# Side-chain preferences of a nanobody against a VapC family toxin

A tyrosine set among the acidic side chains of a helix is the most distinctive residue of the site examined here. It belongs to the target, a type II toxin-antitoxin system VapC family toxin from Methanobrevibacter sp., and the binder is a 113-residue nanobody. Every structure and outcome below reflects a computed view of the interface, not a laboratory measurement.

Target sequence: MIFIDSSYYIARLIEDDKFHKRAIELEPQLNEKRYINSTVLNETLNAFGSNGGEEINDLFIYLNEMNEIVYLKEKDYAESVKLSGYYNSSINFSDCTILESMQKLGINKIVSFDSDFSKIKGLSVIK

Starting nanobody: QVQLVESGGGLVQPGRSLRLSCAASGYTLAHAEVAWYRQAPGKQRELVASIIGSVSIAYADSVKGRFTISRDNGKNTVYLQMNSLKPEDTAVYYCNVNGRGYWGQGTQVTVSS

Predicted complex (target, then binder):
């Protein structure tokens, strides 16, 4: 099981992204079941919000086909707030929701080009 | 039941062109992710090109400017136009729909003098 950060999907889908080439090279190596949460879903959809309904609909279909999506509930936000306190706010809240989802699922591998995840002990970052 | 049929492979000289086809039945390609992969003997499989609905077209750096992926929704078929072929393009080419869900049988491309 692997968790996918929005930075991977943004890089994979946008040719001008700094990490586009790396995302293309990495994709065939992502052989495990993929998970994202509501935070990753929203961030990825928002990156494509300029082109109207057809593109966002196709992107939503694609993300659902490629991933199991964890939709955050009130309890998940409460746990993410506690996690933000544990890290003394050194990790932004969006990333705290990702970490909370990973902990709840027992996932310790994340695909991300965000350097902040490399600071977290016990987390394997695929980049 | 979903079926993918790849065709258009063959033996060609360097600098020539081939057009690969991936025809689907039992599944509509118009909104799907359709990708071409290739695998040479003794090498890892690599992504060559992909088309994701109306969202994205992407290419491996090694084929940019030479290969073009396209879709004909009326024929429910995705194409890979391969121009300026090189010996390093020699591989079995696979069509895939929506990541790991559905695969074709593959088509051999051999570029040799």

Numbering runs sequentially along each chain and follows no antibody scheme. All edits are made in the binder.

## 1. A32S/S54N

Binder A32, in CDR1, has no steady target contact, while S54, in CDR2, rests against target E54 and hydrogen-bonds to D58. Editing both is predicted to improve binding over the starting design.

S32 and binder Y27 now hydrogen-bond to target E65, and binder N98 meets target M66. N54 keeps the bonds to D58 but leaves E54. Better engagement of E65 may explain the gain, although neither edit is tested alone. Both are carried forward.

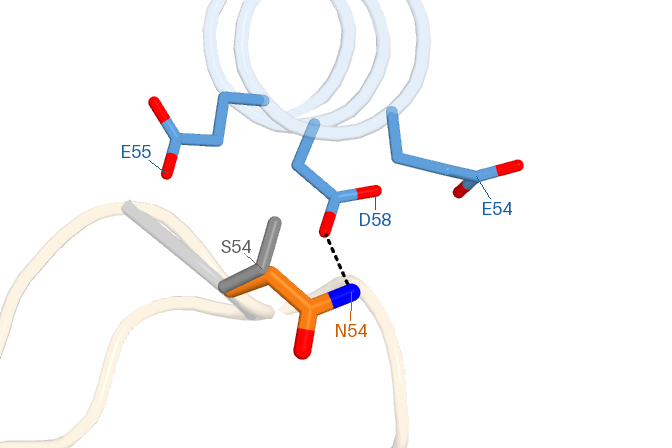
S54N beside target E54, E55 and D58, with the old side chain gray, the new one orange and target residues blue. The close-ups each come from a single predicted structure, whose polar contacts are dashed; the text follows the consensus of the predictions, so the two can differ.

## 2. A30R

Binder A30, in CDR1, makes no lasting contact with the target. With A30R in place, the binder is predicted to outbind the best design so far.

The arginine only grazes target E54. Binder N98 shifts from target M66 to E65, and hydrogen bonds from binder Y37 to target E27 and from N54 to target D58 are lost. These contacts do not explain the gain, though attraction to an acidic surface may contribute. A30R is kept.

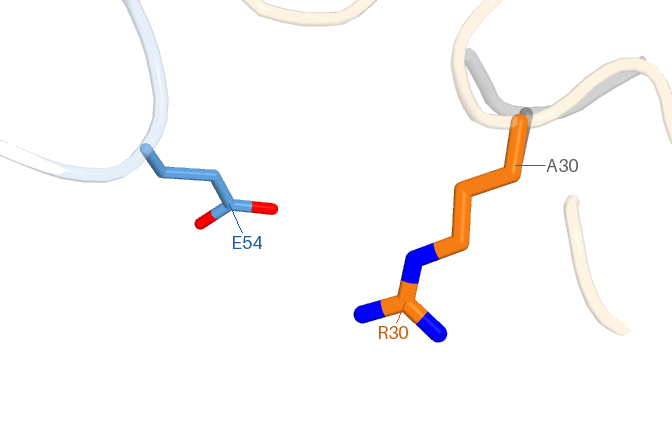
A30R with target E54.

## 3. I52L/R100K

Binder I52, in CDR2, lies against target Y62, whereas R100, in CDR3, has no steady partner. The computed consequence of I52L/R100K is much poorer binding than in the best design so far.

L52 touches target L13 and Y62, and K100 reaches target E65, but binder H31, L47 and N98 lose packing against target D58, E27 and E65, respectively. Leucine's different branching may shift the binder, though the lysine could share the blame. Neither edit is kept.

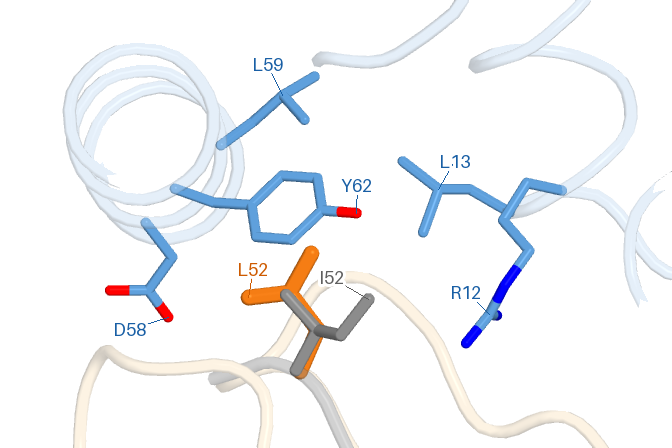
I52L with target R12, L13, D58, L59 and Y62.

## 4. I52F

Phenylalanine replaces the binder isoleucine that leans on target Y62. Given I52F, the variant is expected to fall far short of the best design so far.

No reliable bound arrangement emerges, so there are no new contacts to interpret. The ring may be too bulky for this spot, and I52 stays.

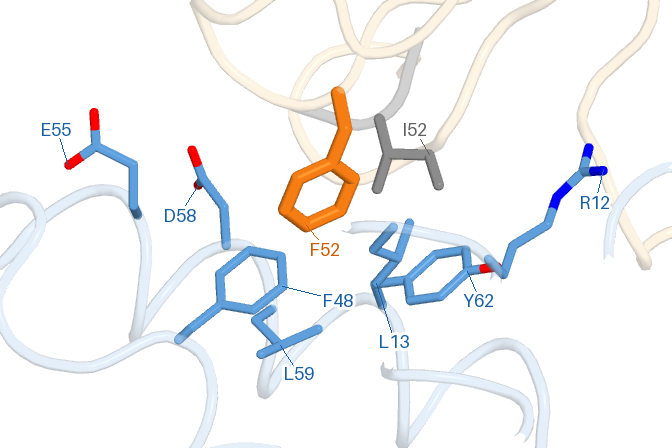
I52F among target residues including L13, F48, L59 and Y62.

## 5. E33Y

Binder E33, in CDR1, forms a salt bridge with target R12 and touches Y62, but sits near the like charge of target E27. If we introduce E33Y, the modelled binding is tighter than in the best design so far.

The tyrosine hydrogen-bonds to target E27 and lies against E27, Y62 and M66, while its backbone bonds to E65. Binder N54 also recovers its lost bond to target D58. Relief of repulsion and broader packing probably outweigh losing the salt bridge and contacts with target F48 and L13. E33Y is carried forward.

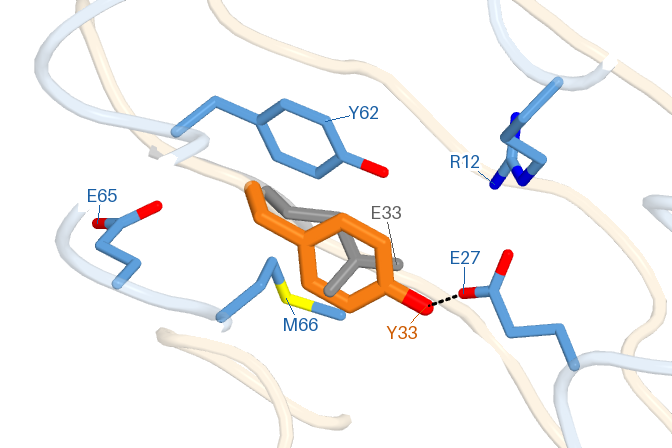
E33Y with target R12, E27, Y62, E65 and M66.

## 6. I52Q

Consider I52Q, which puts a polar amide where isoleucine meets target Y62. Relative to the best design so far, predicted affinity is sharply lowered.

The binder cannot be placed with confidence. Burying an amide without hydrogen-bond partners is costly, which may be the difficulty here. The edit is dropped.

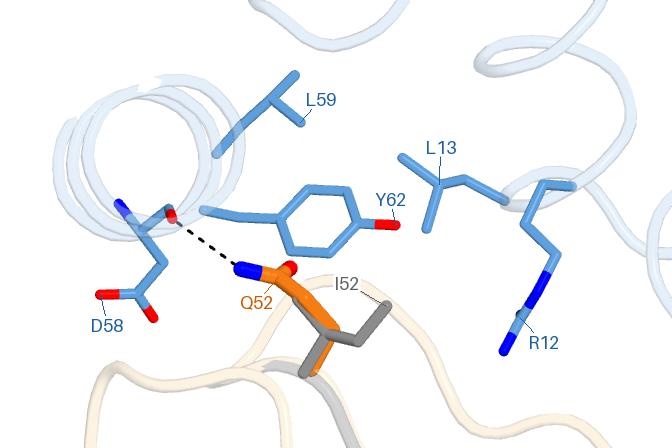
I52Q with target R12, L13, D58, L59 and Y62.

## 7. Y27F

Binder Y27, in CDR1, hydrogen-bonds to target E65. Y27F, which removes only the hydroxyl, is predicted to impair binding relative to the best design so far.

F27 has no stable contact, and binder S32 and the Y33 backbone also lose their bonds to E65, while binder H31 leaves target I61. The hydroxyl appears to help seat this whole stretch of loop, and Y27 is retained.

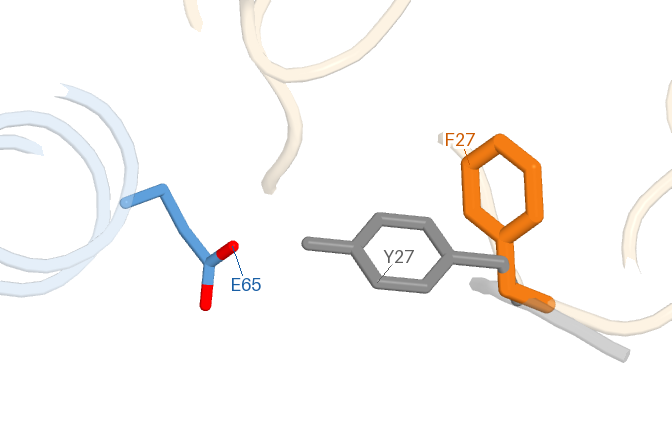
Y27F with target E65.

## 8. G53A

Binder G53, in CDR2, only brushes target D58. With G53A in place, the binder is predicted to underperform the best design so far.

The new methyl group presses on D58, and binder H31 loses its packing there. Even a small side chain may crowd this junction, and the glycine stays.

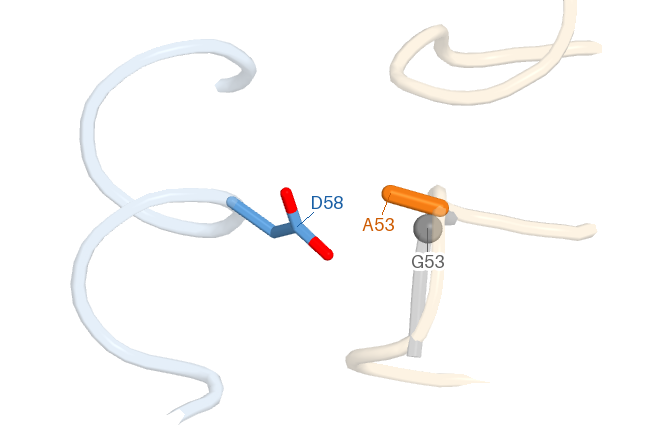
G53A with target D58.

## 9. I52W

I52W exchanges the isoleucine against target Y62 for the largest aromatic side chain. The computed consequence is far weaker binding than in the best design so far.

The prediction settles on no trustworthy complex. As with phenylalanine, excess bulk is a plausible cause, and the edit is discarded.

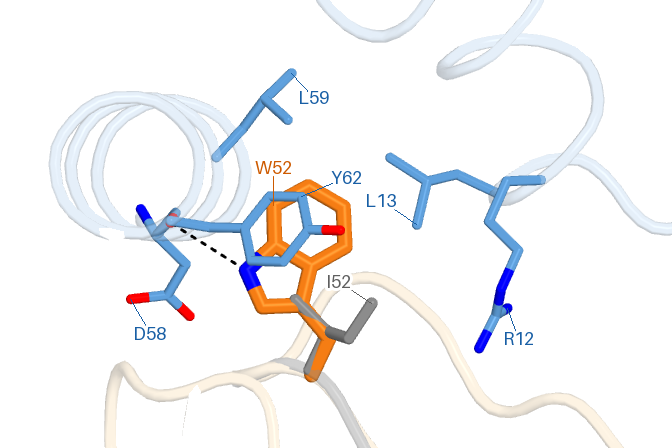
I52W with target R12, L13, D58, L59 and Y62.

## 10. S32I/I52V

Binder S32 hydrogen-bonds to target E65, and I52 contacts target Y62. Given S32I/I52V, the variant is expected to fall short of the best design so far.

V52 keeps Y62 and adds target L13, but I32 gives up the hydrogen bond and merely skims target I61. Binder Y33 loses its backbone bond to E65 and its contact with target M66. Disturbance of CDR1 is a likely cost, although the two effects cannot be separated. Neither edit is kept.

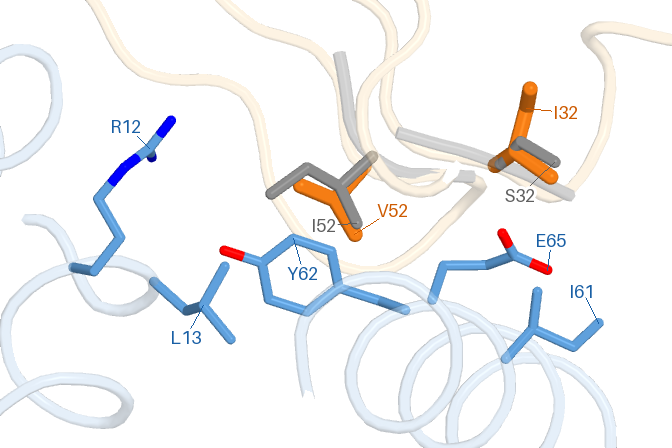
S32I/I52V with target R12, L13, I61, Y62 and E65.

## 11. R100N

In the best design so far, binder R100 hydrogen-bonds to the backbone of target loop residues N31 and E32 and rests on K33. If we introduce R100N, the modelled binding stays about the same.

Asparagine maintains none of these contacts, which suggests that they contribute little net stability. With no clear gain, R100 remains.

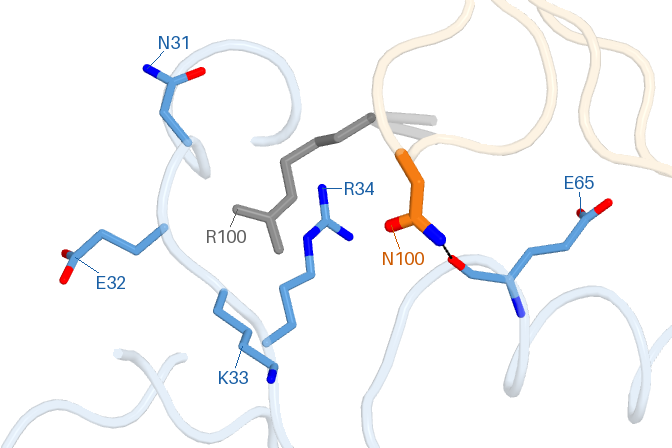
R100N with target N31, E32, K33, R34 and E65.

## 12. G53E/V55I

Consider G53E/V55I in CDR2, where glycine lightly touches target D58 and valine nestles against target E55, D58 and L59. Relative to the best design so far, predicted affinity is greatly lowered.

Both new residues keep the same partners. Binder Y33 gains a bond to target R12 but loses its backbone bond to E65, and framework L47 parts from target E27 and P28. A carboxylate beside D58 is probably repelled, though the larger I55 may also matter. The pair is set aside.

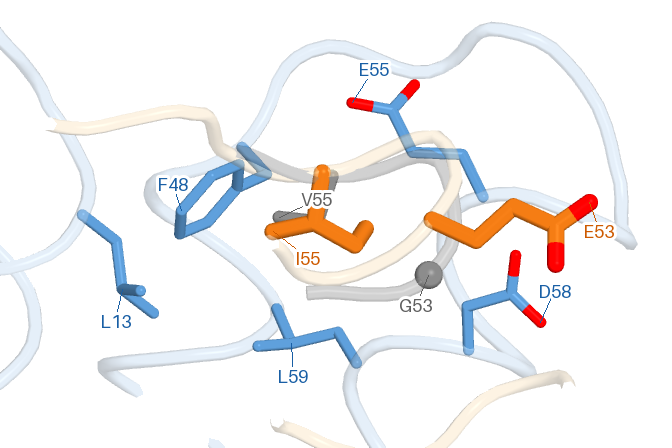
G53E/V55I with target L13, F48, E55, D58 and L59.

## 13. Y27W/G53N

Binder Y27 hydrogen-bonds to target E65, and G53 just reaches target D58. Y27W/G53N is predicted to impair binding severely relative to the best design so far.

W27 finds no steady partner. N53 bonds to D58, but binder H31 loses its hold on target D58 and I61. Asparagine may displace the histidine while tryptophan fails to replace the hydroxyl, though their shares are unknown. Neither is carried forward.

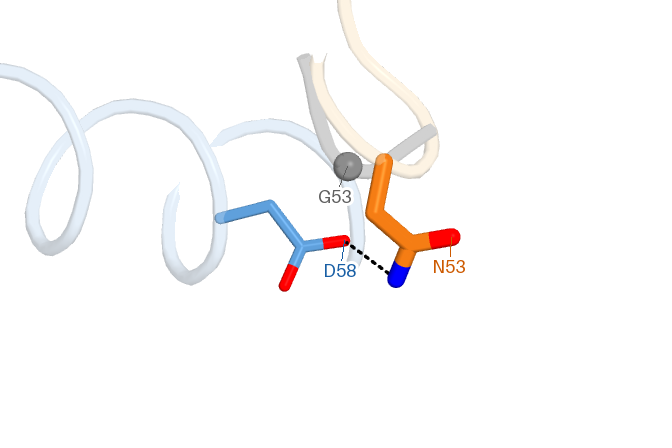
G53N with target D58.

## 14. Y33N

Binder Y33 spans target E27, Y62, E65 and M66. With Y33N in place, the binder is predicted to underperform the best design so far.

Asparagine retains only the contact with Y62. It is probably too short to bridge the same surface, so a neutral polar group does not substitute for the ring and its hydroxyl. Y33 stays.

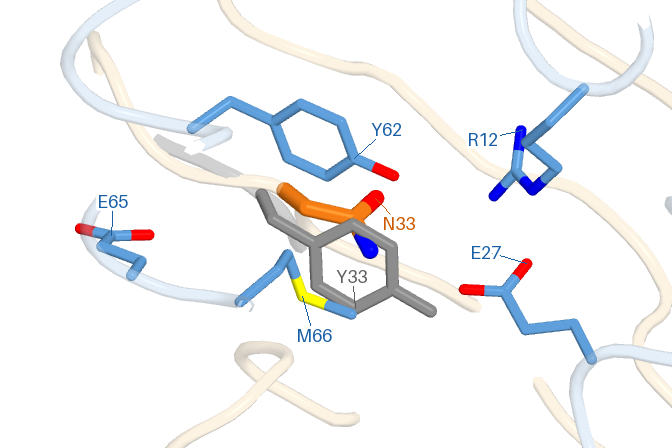
Y33N with target R12, E27, Y62, E65 and M66.

## 15. S50L

Binder S50, in CDR2, hydrogen-bonds to target R12. The computed consequence of S50L is much worse binding than in the best design so far.

No dependable binding geometry is found. Leucine's side chain cannot accept a hydrogen bond and may crowd the arginine. The serine is retained.

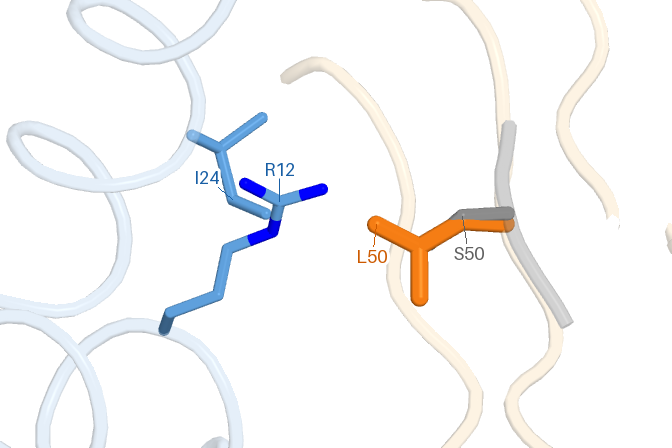
S50L with target R12 and I24.

## 16. S32Y

Tyrosine replaces the binder serine that hydrogen-bonds to target E65. Given S32Y, the variant is expected to bind less well than the best design so far.

The ring lies against target I61 and E65 without forming that bond. As in the variant containing I32, binder H31 leaves I61, and Y33 loses its backbone bond to E65 and its contact with target M66. A larger residue here seems to unseat its neighbours, and S32 stays.

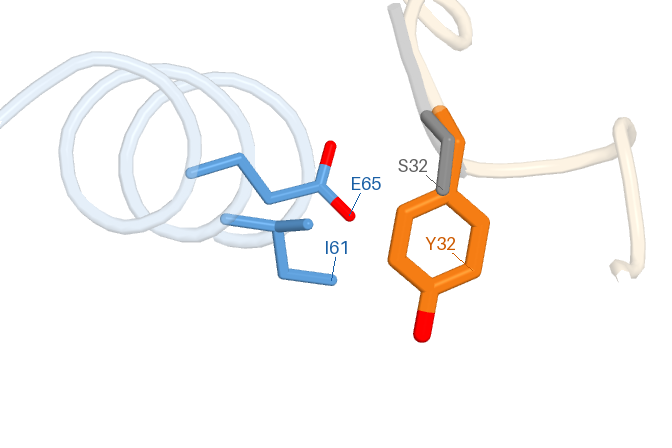
S32Y with target I61 and E65.

## 17. Y59H/N98L

Consider Y59H/N98L, which alters a CDR2 tyrosine in marginal contact with target I24 and a CDR3 asparagine resting on target E65. Relative to the best design so far, predicted affinity drops steeply.

The modelled complex is too uncertain to assign contacts. Leucine may be a poor neighbour for charged E65, but either edit could be responsible, and both are dropped.

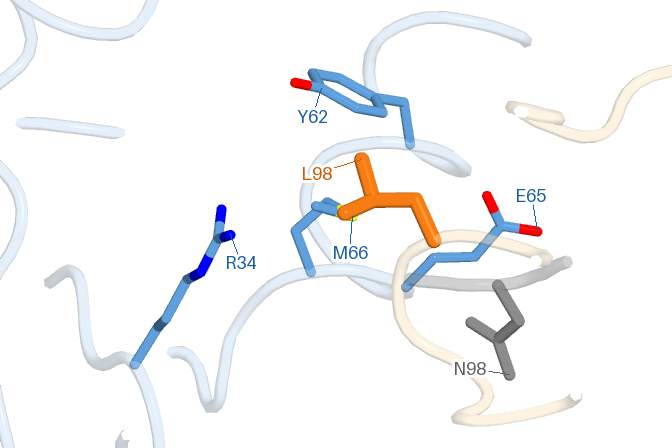
N98L, with the variant laid onto the earlier design's pose, beside target R34, Y62, E65 and M66.

## 18. I52F

The isoleucine against target Y62 again becomes phenylalanine, now in a binder carrying Y33. With this edit, modelled binding is far looser than in the best design so far.

Once more there is no convincing placement, suggesting that the ring fits poorly whether binder position 33 holds glutamate or tyrosine. I52 is kept.

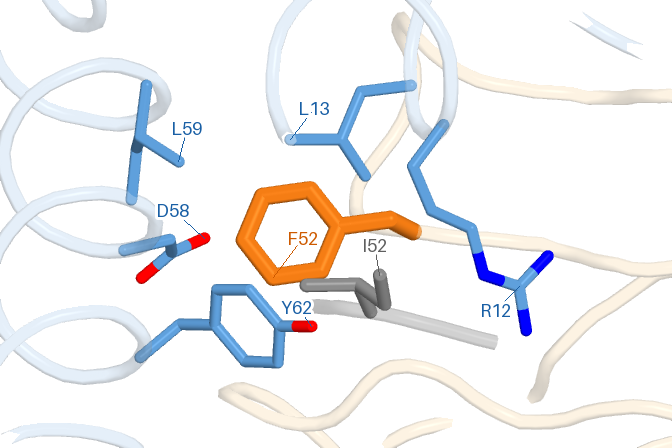
I52F with target R12, L13, D58, L59 and Y62.

## The resulting design and what the target favors

The best design overall is variant 5, which carries A30R/A32S/E33Y/S54N. It is predicted to bind far better than the starting nanobody, with a confidently modelled interface.

Final nanobody: QVQLVESGGGLVQPGRSLRLSCAASGYTLRHSYVAWYRQAPGKQRELVASIIGNVSIAYADSVKGRFTISRDNGKNTVYLQMNSLKPEDTAVYYCNVNGRGYWGQGTQVTVSS

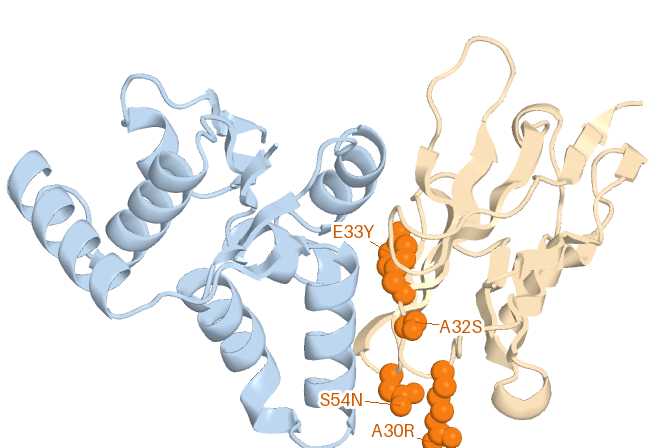
The whole final complex, with the target pale blue, the binder pale orange and side chains that differ from the start shown as orange spheres.

The predictions favor a CDR1 that meets the target's carboxylates with neutral hydrogen-bond donors. Binder Y27 and a small serine at 32 engage target E65, while Y33 bonds to target E27 and covers Y62 and M66. Arginine is preferred to alanine at binder position 30, possibly for its charge.

In CDR2, they favor a close fit: serine at 50 for target R12, isoleucine at 52 against target Y62, and glycine at 53, which appears to leave binder H31 room at target D58. Binder N54, V55 and N98 add contacts, as do framework Y37, R45, L47, D61 and K64, but none is tested alone. The contacts of binder R100 seem dispensable.

The predictions argue against aromatic or polar replacements at binder position 52, bulk at 32 or 50, a side chain at 53, and loss of the tyrosine at 27 or 33. On this surface, a new contact tends to be a poor exchange when it dislodges CDR1 from target D58 or E65.